Biochemist: The target is an HTH araC/xylS-type domain-containing protein: MNKPKEFWIKNMVCNRCLKVIKQELQELEVTVLSLELGRLLVEAQKKTNNEIIDTVTSVLHANNFEIVQNEEEMLTERIKIILIEQLQELPLHIKVKTSELLASRLHKDYKTLSRLFSANQQTTIEKYFIKLKIEKVKELIQLKQHSFSDIGYLLDYSSVNHLSRQFKEVVGMSMTDYKNTGNWKRNFYDEII

The starting nanobody is: QVQLVESGGGLVQAGDSLRLSCAASGLTFSDYVMGWFRQAPGREREFVASISTGGGTDYGTDSVKGRFAISRDNAKNTMYLQMNSLKPEDTAVYYCAAFKLISLNDVEDYWGQGTQVTVSS

Structure prediction before any mutation:
């Protein structure tokens, strides 16, 4: 019996393509044991290891994804996914600093993670997380169920003024103008970098 | 020292339900993707269901997905498979498995000894 193989996938940080990739792999006789953001676990009883790698690589390339090639790339993707996971449950409850969370989860000191992320992504972990939070703000504005003050609370801003400044810096317009446009531009998480 | 022990199998009638359990020891359970596989005599081992460290689930076929439900209790180091509306074709030995990434492109895997499920018509 062949051992299961795990693949990490560059910039697979949203759910829209997981179903297609799973279906295409299963049609090629590769069993998907787990498929989550950035992470794929497979087996194939009648394929060699090289055949599994070739099949997975081809399916990913056909869907505009690339396999992670080294540990530094893997850690970069893991950082992004941990941060995205923090935004799945609101209100955002930061029990520990982001630096402590990442260091604990990845078993690396934060200085190393910060340097690695900046080198591979051309932005800082902190700036990346701000952009993720602002994309969540855009989503909450579109839902029209929250005041700006409520949104600030949900995303752990110290005040609505703090949120407003950061929103304008990242988006280039005020939250009020954004709310009133009707033609809202959103970035999917895989587009933020 | 890692052990995965399945229980809850047995002989049942078509349409019945069973709940399988997999008790794990000797590992940090919350770090593992857990899965159920089955093998009927003369057939290849078949993937049934999996549950990730974060609780996401996958199922081998749409028929299984509509009838079977996988869950985990990290406090008890136990994974479960609830099997409803059982059919004679579900007759197999059911195996618990645990998977963890060791390094890039390498996966640590452990397997239980299996529990028999037999569904008579």

Every structure and binding outcome here is computed, not measured.

The first candidate changes S to Y at position 50 in CDR2, numbering sequentially along each chain. The serine hydrogen-bonds to the backbone of target L33. Which way does predicted affinity shift?

Structural biologist: Sharply downward. No reliable bound arrangement emerges, so I can only infer that tyrosine is too bulky this close to the target backbone.

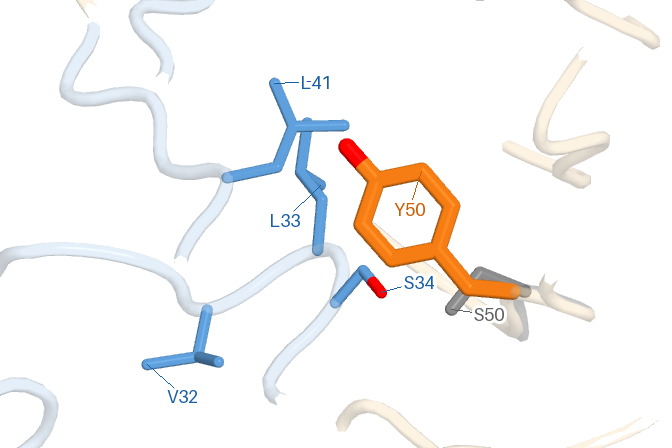
S (gray) to Y (orange) at position 50, overlaid on the baseline pose, with target V32, L33, S34 and L41 in blue. Dashes in these pictures mark polar contacts in a single prediction; the text goes by what most predictions agree on, which may be fewer bonds.

Biochemist: Next is F to A at position 99 in CDR3, where the ring rests against target P4, L33 and L41. Is this a stronger or weaker predicted binder than the baseline?

Structural biologist: A much weaker one, with no dependable placement on the target. Alanine probably leaves that hydrophobic patch uncovered.

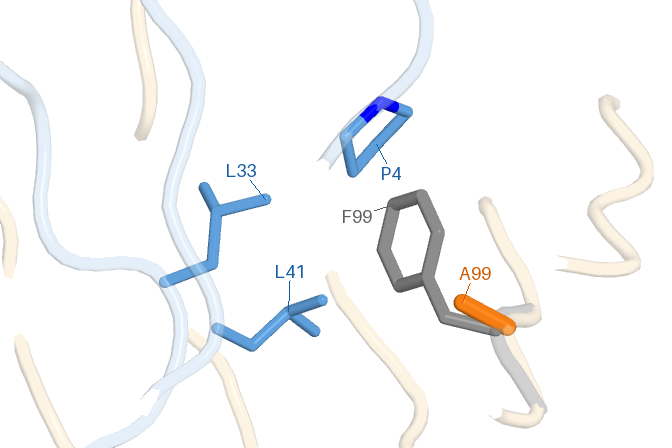
F to A at position 99, overlaid on the baseline pose beside target P4, L33 and L41.

Biochemist: Does G to I at position 56, a CDR2 site with no consistent target contact, improve predicted affinity?

Structural biologist: No, it is about equal. Isoleucine reaches target E36, but a nonpolar group against a charged residue apparently adds little. The starting design remains the baseline.

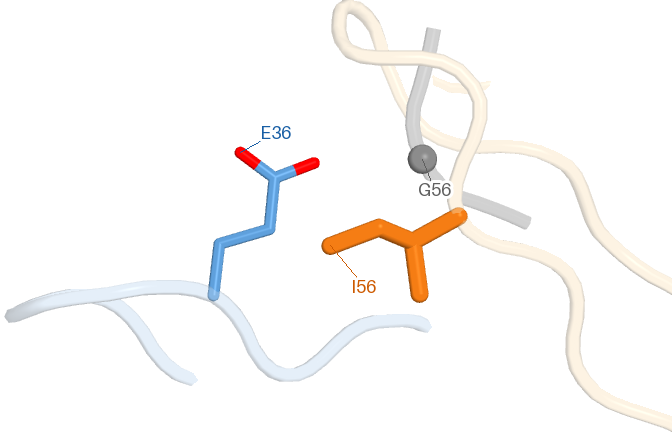
G to I at position 56, with target E36.

Biochemist: One candidate combines S to P at position 52, F to S at 99, L to F at 104 and D to N at 106. S52 hydrogen-bonds to target E36, F99 covers the hydrophobic patch, L104 meets target N70 and E71, and D106 grazes target K3. Where does affinity go?

Structural biologist: It likely drops steeply, and the complex cannot be modelled with confidence. Losing the F99 ring could suffice, given the alanine result, but the other changes may contribute.

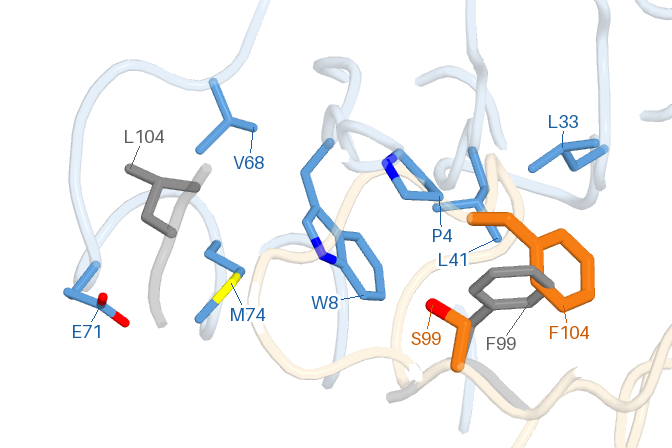
L to F at position 104 and F to S at 99, overlaid on the baseline pose near target P4, W8, L33, L41 and E71.

Biochemist: Take N to G at position 105 in CDR3, where asparagine only brushes target K5 and E6. Stronger or weaker?

Structural biologist: Stronger in the prediction, and this becomes the baseline. The contacts don't explain it: glycine brushes the same residues, and binder L104 loses its backbone hydrogen bond to target E71. Perhaps glycine lets the loop turn with less strain.

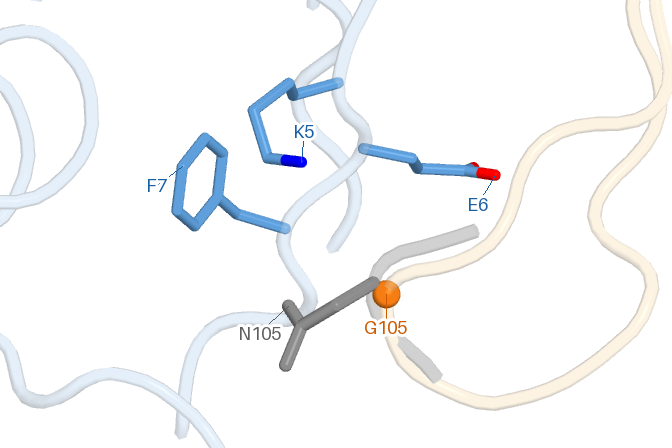
N to G at position 105, with target K5, E6 and F7.

Biochemist: In CDR2, T53 lies just within reach of target E36 and R39. Does T to R at position 53 give better predicted affinity?

Structural biologist: No, poorer. Arginine forms a salt bridge with E36 but also brings its positive charge near R39, and that repulsion may outweigh the gain.

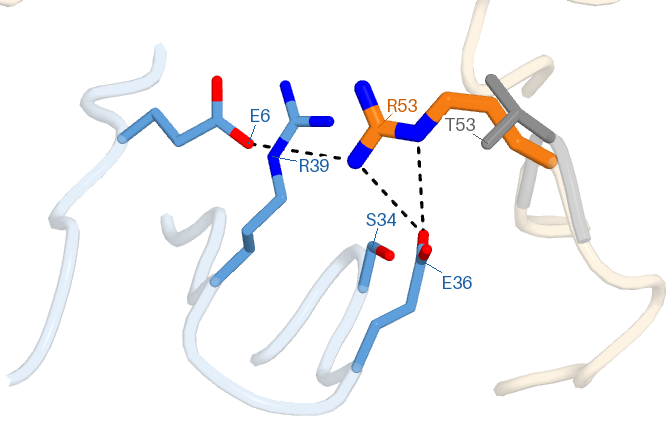
T to R at position 53, with target E36 and R39.

Biochemist: Now T to E at position 53 comes with D to E at 58, V to P at 107 and D to Y at 109. T53 skims target E36 and R39, while D58 bonds to target K22 and the L35 backbone. In CDR3, V107 lies against target K5, E6 and L41, and D109 pairs with target K3. Which way does affinity move?

Structural biologist: Upward, by prediction, so all four changes join G105 in the baseline. E53 forms a salt bridge with target R39, despite the nearby negative E36. E58 keeps the bridge to target K22 and leans on L33. P107 adds target P4 to valine's contacts, and Y109 trades a salt bridge for packing against target K3 and P4.

Elsewhere, binder L101 leaves target W8 for R39 and L41, and binder D106 pairs with target K5. Closer packing and better charge matching plausibly help, but no single change can take the credit.

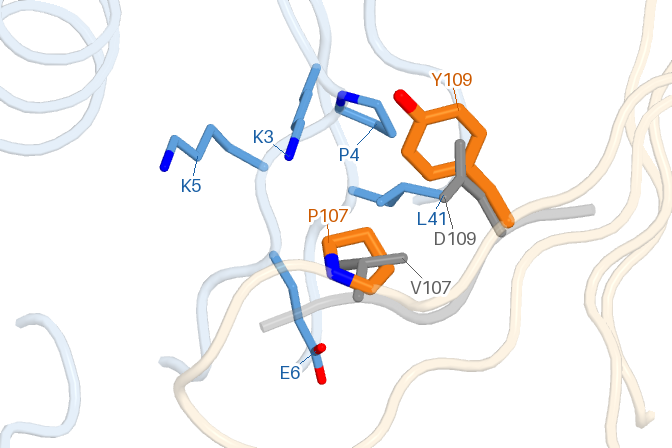
V to P at position 107 and D to Y at 109, with target K3, P4, K5, E6 and L41.

Biochemist: Consider V to Q at position 33 in CDR1, S to K at 52, S to N at 103 and L to Q at 104. V33 grazes target S34 and R39, S52 bonds to target E36, S103 skims target E6, W8, E71 and M74, and L104 rests on target N70. Stronger or weaker?

Structural biologist: Predicted to be far weaker. Q33 gains a hydrogen bond to target S34, but K52 touches target E36 without bonding. N103 has no lasting contact, Q104 only brushes target V68, and E58 comes off target L33. Small losses may add up, though no culprit is isolated.

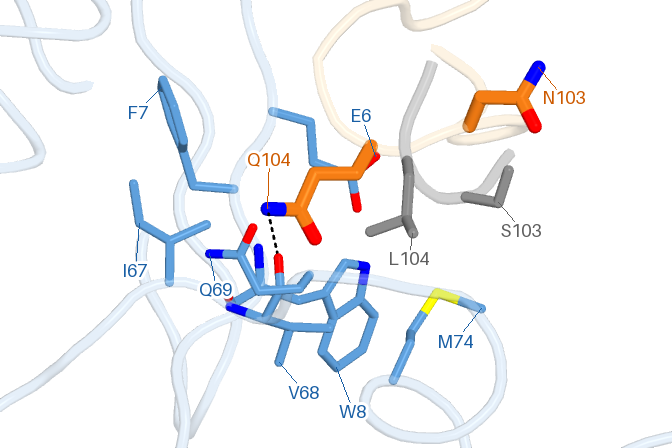
L to Q at position 104 and S to N at 103, with target E6, W8, V68 and M74.

Biochemist: Another has S to W at position 50, F to K at 99, L to H at 104 and P to F at 107. S50 bonds to target L33, L104 meets target N70, and F99 and P107 both cover target P4 and L41. Is predicted affinity better?

Structural biologist: No, far poorer, with no trustworthy pose. Bulk at 50 and charge in place of the F99 ring are both suspects, judging from the earlier single changes.

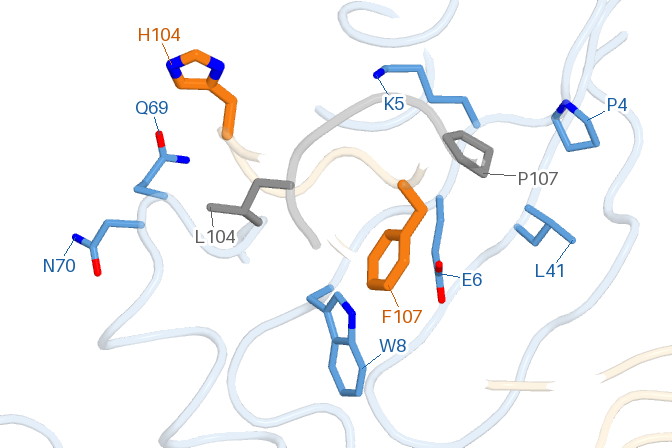
L to H at position 104 and P to F at 107, with target P4, K5, E6, L41 and N70.

Biochemist: Within CDR3, take L to E at position 101, I to R at 102, P to K at 107 and Y to Q at 109. L101 contacts target E6, R39 and L41, the I102 backbone bonds to target E6, and P107 and Y109 cover the target from K3 to E6. How does affinity shift?

Structural biologist: It likely falls a long way. E101 puts negative charge beside target E6, R102 loses the backbone bond, and D106 loses its bridge to target K5. K107 and Q109 hydrogen-bond to the target backbone, but these and other new contacts seem unable to offset repulsion and lost packing.

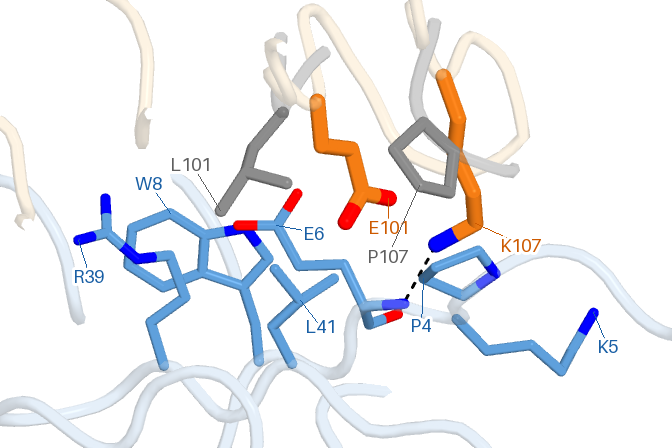
L to E at position 101 and P to K at 107, with target P4, E6, R39 and L41.

Biochemist: E to D at position 58 restores the original residue. The glutamate pairs with target K22 and touches L33. Stronger or weaker?

Structural biologist: Neither; predicted binding is equivalent, and the baseline keeps E58. Aspartate retains the salt bridge, touches target S34 and bonds to the L35 backbone. Either acid seems adequate, so the earlier joint gain probably arises elsewhere.

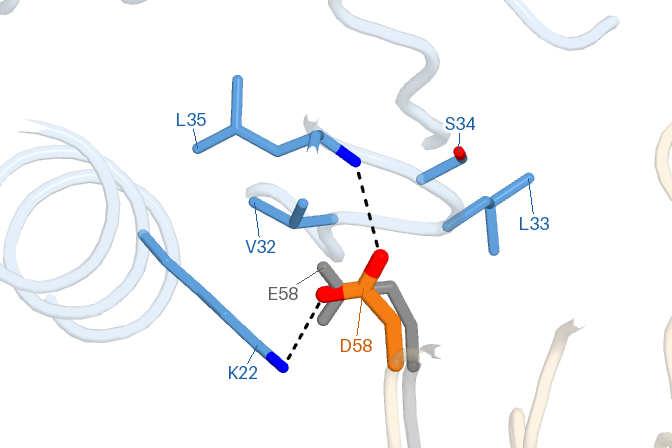
E to D at position 58, with target K22, L33, S34 and L35.

Biochemist: What about E to W at position 58, L to F at 101, L to S at 104 and P to F at 107? E58 pairs with target K22, L104 meets target N70, and L101 and P107 share target E6 and L41. Does predicted affinity improve?

Structural biologist: No, it is much poorer. W58 spreads over target K22, V32, S34 and L35 but cannot form a salt bridge. F101 loses target R39, S104 makes no stable contact, and F107 retains only target P4. The bridge from D106 to target K5 also goes. The larger rings may unseat CDR3.

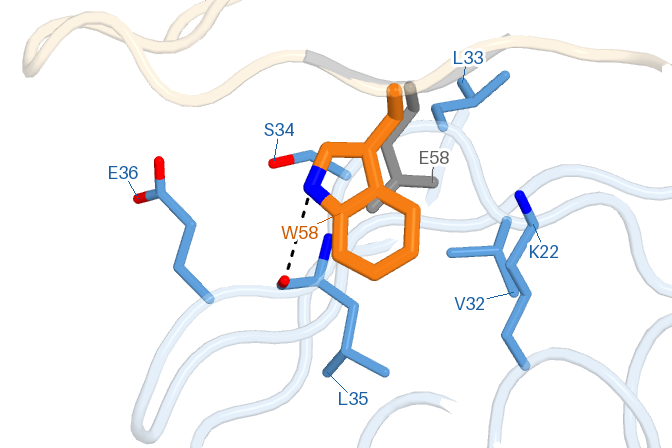
E to W at position 58, with target K22, V32, S34 and L35.

Biochemist: Next come F to V at position 99, L to Q at 101, S to H at 103 and P to N at 107. S103 hardly reaches the target, while the others surround target L41. Up or down?

Structural biologist: Far down, the prediction says. V99 still touches target P4 and L41, and H103 grazes target E71. Q101 hydrogen-bonds to target W8 and N107 to the target's P4 backbone, but both leave L41, and D106 again loses its bridge. Polar bonds appear to be poor substitutes for this nonpolar packing.

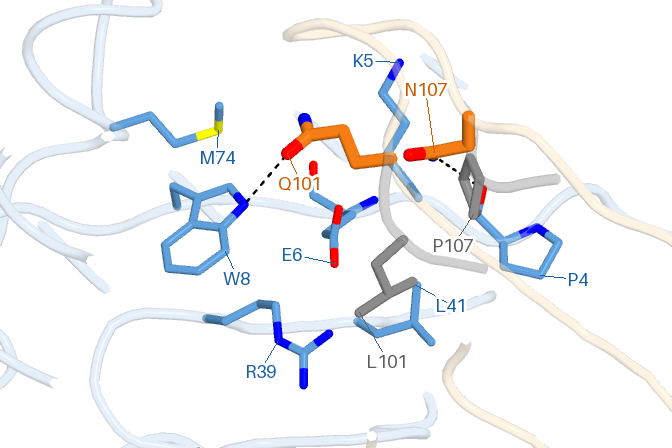
P to N at position 107 and L to Q at 101, with target P4, E6, W8 and L41.

Biochemist: S to R at position 52 replaces the serine that hydrogen-bonds to target E36. Is the binder stronger or weaker?

Structural biologist: Neither, as modelled, so S52 stays. Arginine forms a salt bridge with target E36 and hydrogen bonds to S34 and the L35 backbone. The cost of ordering and desolvating a long side chain may cancel those gains.

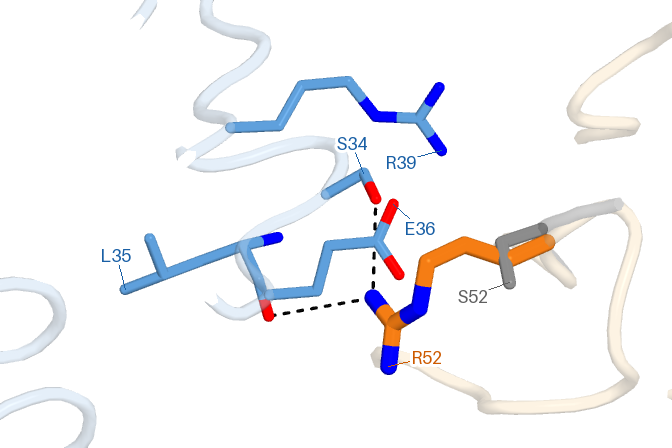
S to R at position 52, with target S34, L35, E36 and R39.

Biochemist: Does S to L at position 50, where serine bonds to the target's L33 backbone, give better predicted affinity?

Structural biologist: No, poorer. Leucine lies against L33, but its side chain cannot hydrogen-bond. Together with the tyrosine result, this suggests that the site suits a small polar residue.

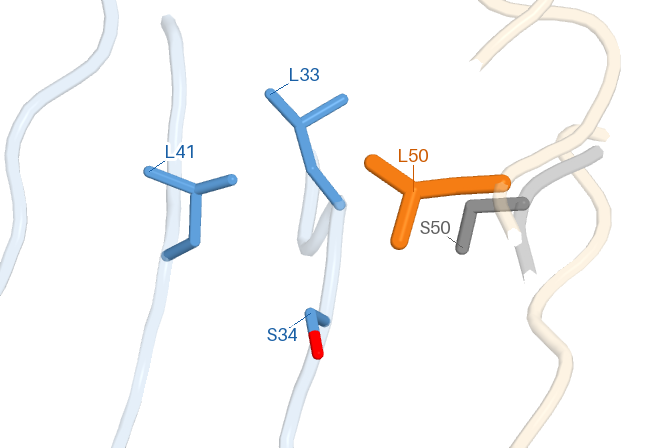
S to L at position 50, with target L33, S34 and L41.

Biochemist: Now take S to R at position 50, L to Y at 101, L to P at 104 and G to S at 105. S50 bonds to target L33, L101 covers target E6, R39 and L41, L104 meets target N70, and G105 brushes target E6. Which direction does affinity take?

Structural biologist: A large drop is expected. The pose is too uncertain to read contacts from, but replacing S50 is a plausible cause, since both single changes there are unfavorable.

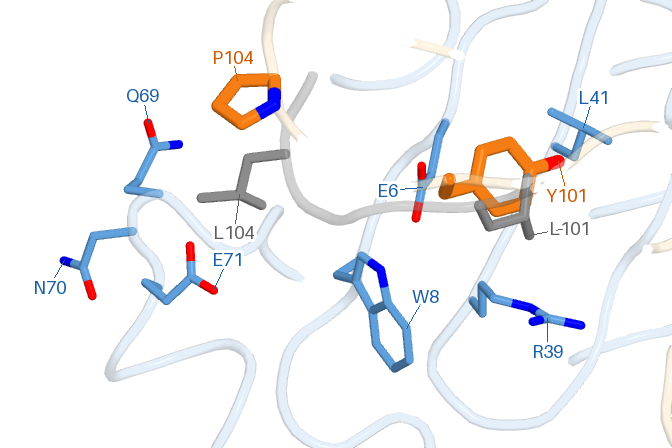
L to Y at position 101 and L to P at 104, overlaid on the baseline pose near target E6, R39, L41 and N70.

Biochemist: And L to S at position 104 alone, replacing the leucine against target N70: stronger or weaker?

Structural biologist: Neither; computed binding is about the same, and L104 stays. Serine bonds to the backbone of target W8, while the backbones of binder S103 and G105 bond to target E6, perhaps balancing the lost packing. The drop in the earlier combination containing S104 therefore probably depends on its other changes.

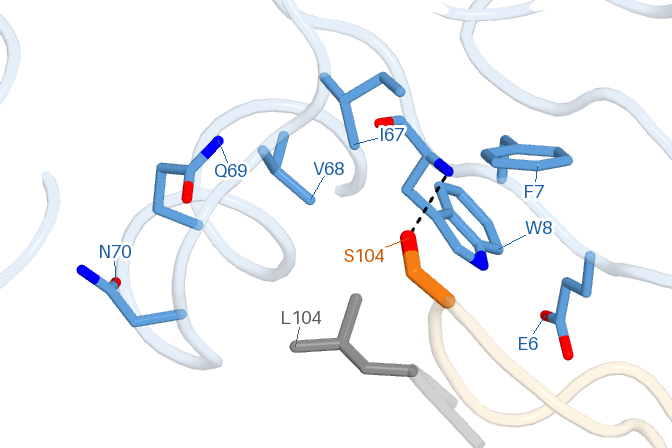
L to S at position 104, with target E6, W8 and N70.

Biochemist: Which design is best overall?

Structural biologist: The one carrying T to E at position 53, D to E at 58, N to G at 105, V to P at 107 and D to Y at 109. It is predicted to bind far better than the start, with moderate confidence in its interface.

Its sequence is: QVQLVESGGGLVQAGDSLRLSCAASGLTFSDYVMGWFRQAPGREREFVASISEGGGTEYGTDSVKGRFAISRDNAKNTMYLQMNSLKPEDTAVYYCAAFKLISLGDPEYYWGQGTQVTVSS

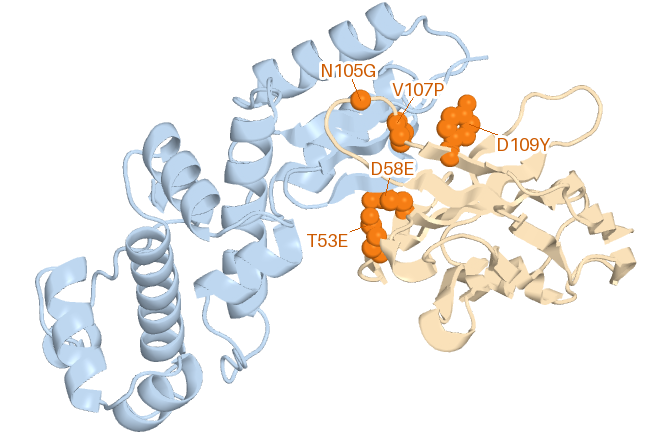
The final complex, with the target pale blue, the binder pale orange and side chains that differ from the start as orange spheres.

Biochemist: What does this target want from a binder?

Structural biologist: The predictions favor nonpolar cover around target P4 and L41, supplied by binder F99, L101 and P107, with Y109 alongside and framework F37 and F47 against target L33. They favor a small serine at binder position 50, bonded to the L33 backbone, and glycine at 105. Binder acids at 53, 58 and 106 pair with target R39, K22 and K5 respectively, though their individual worth is unresolved.

Binder positions 52, 56 and 104 tolerate the single changes tried, without benefit from the new contacts. The predictions argue against bulk at 50, losing the ring at 99 and arginine at 53. On evidence from combined changes only, they also disfavor charged, polar or large aromatic side chains at 101 and 107.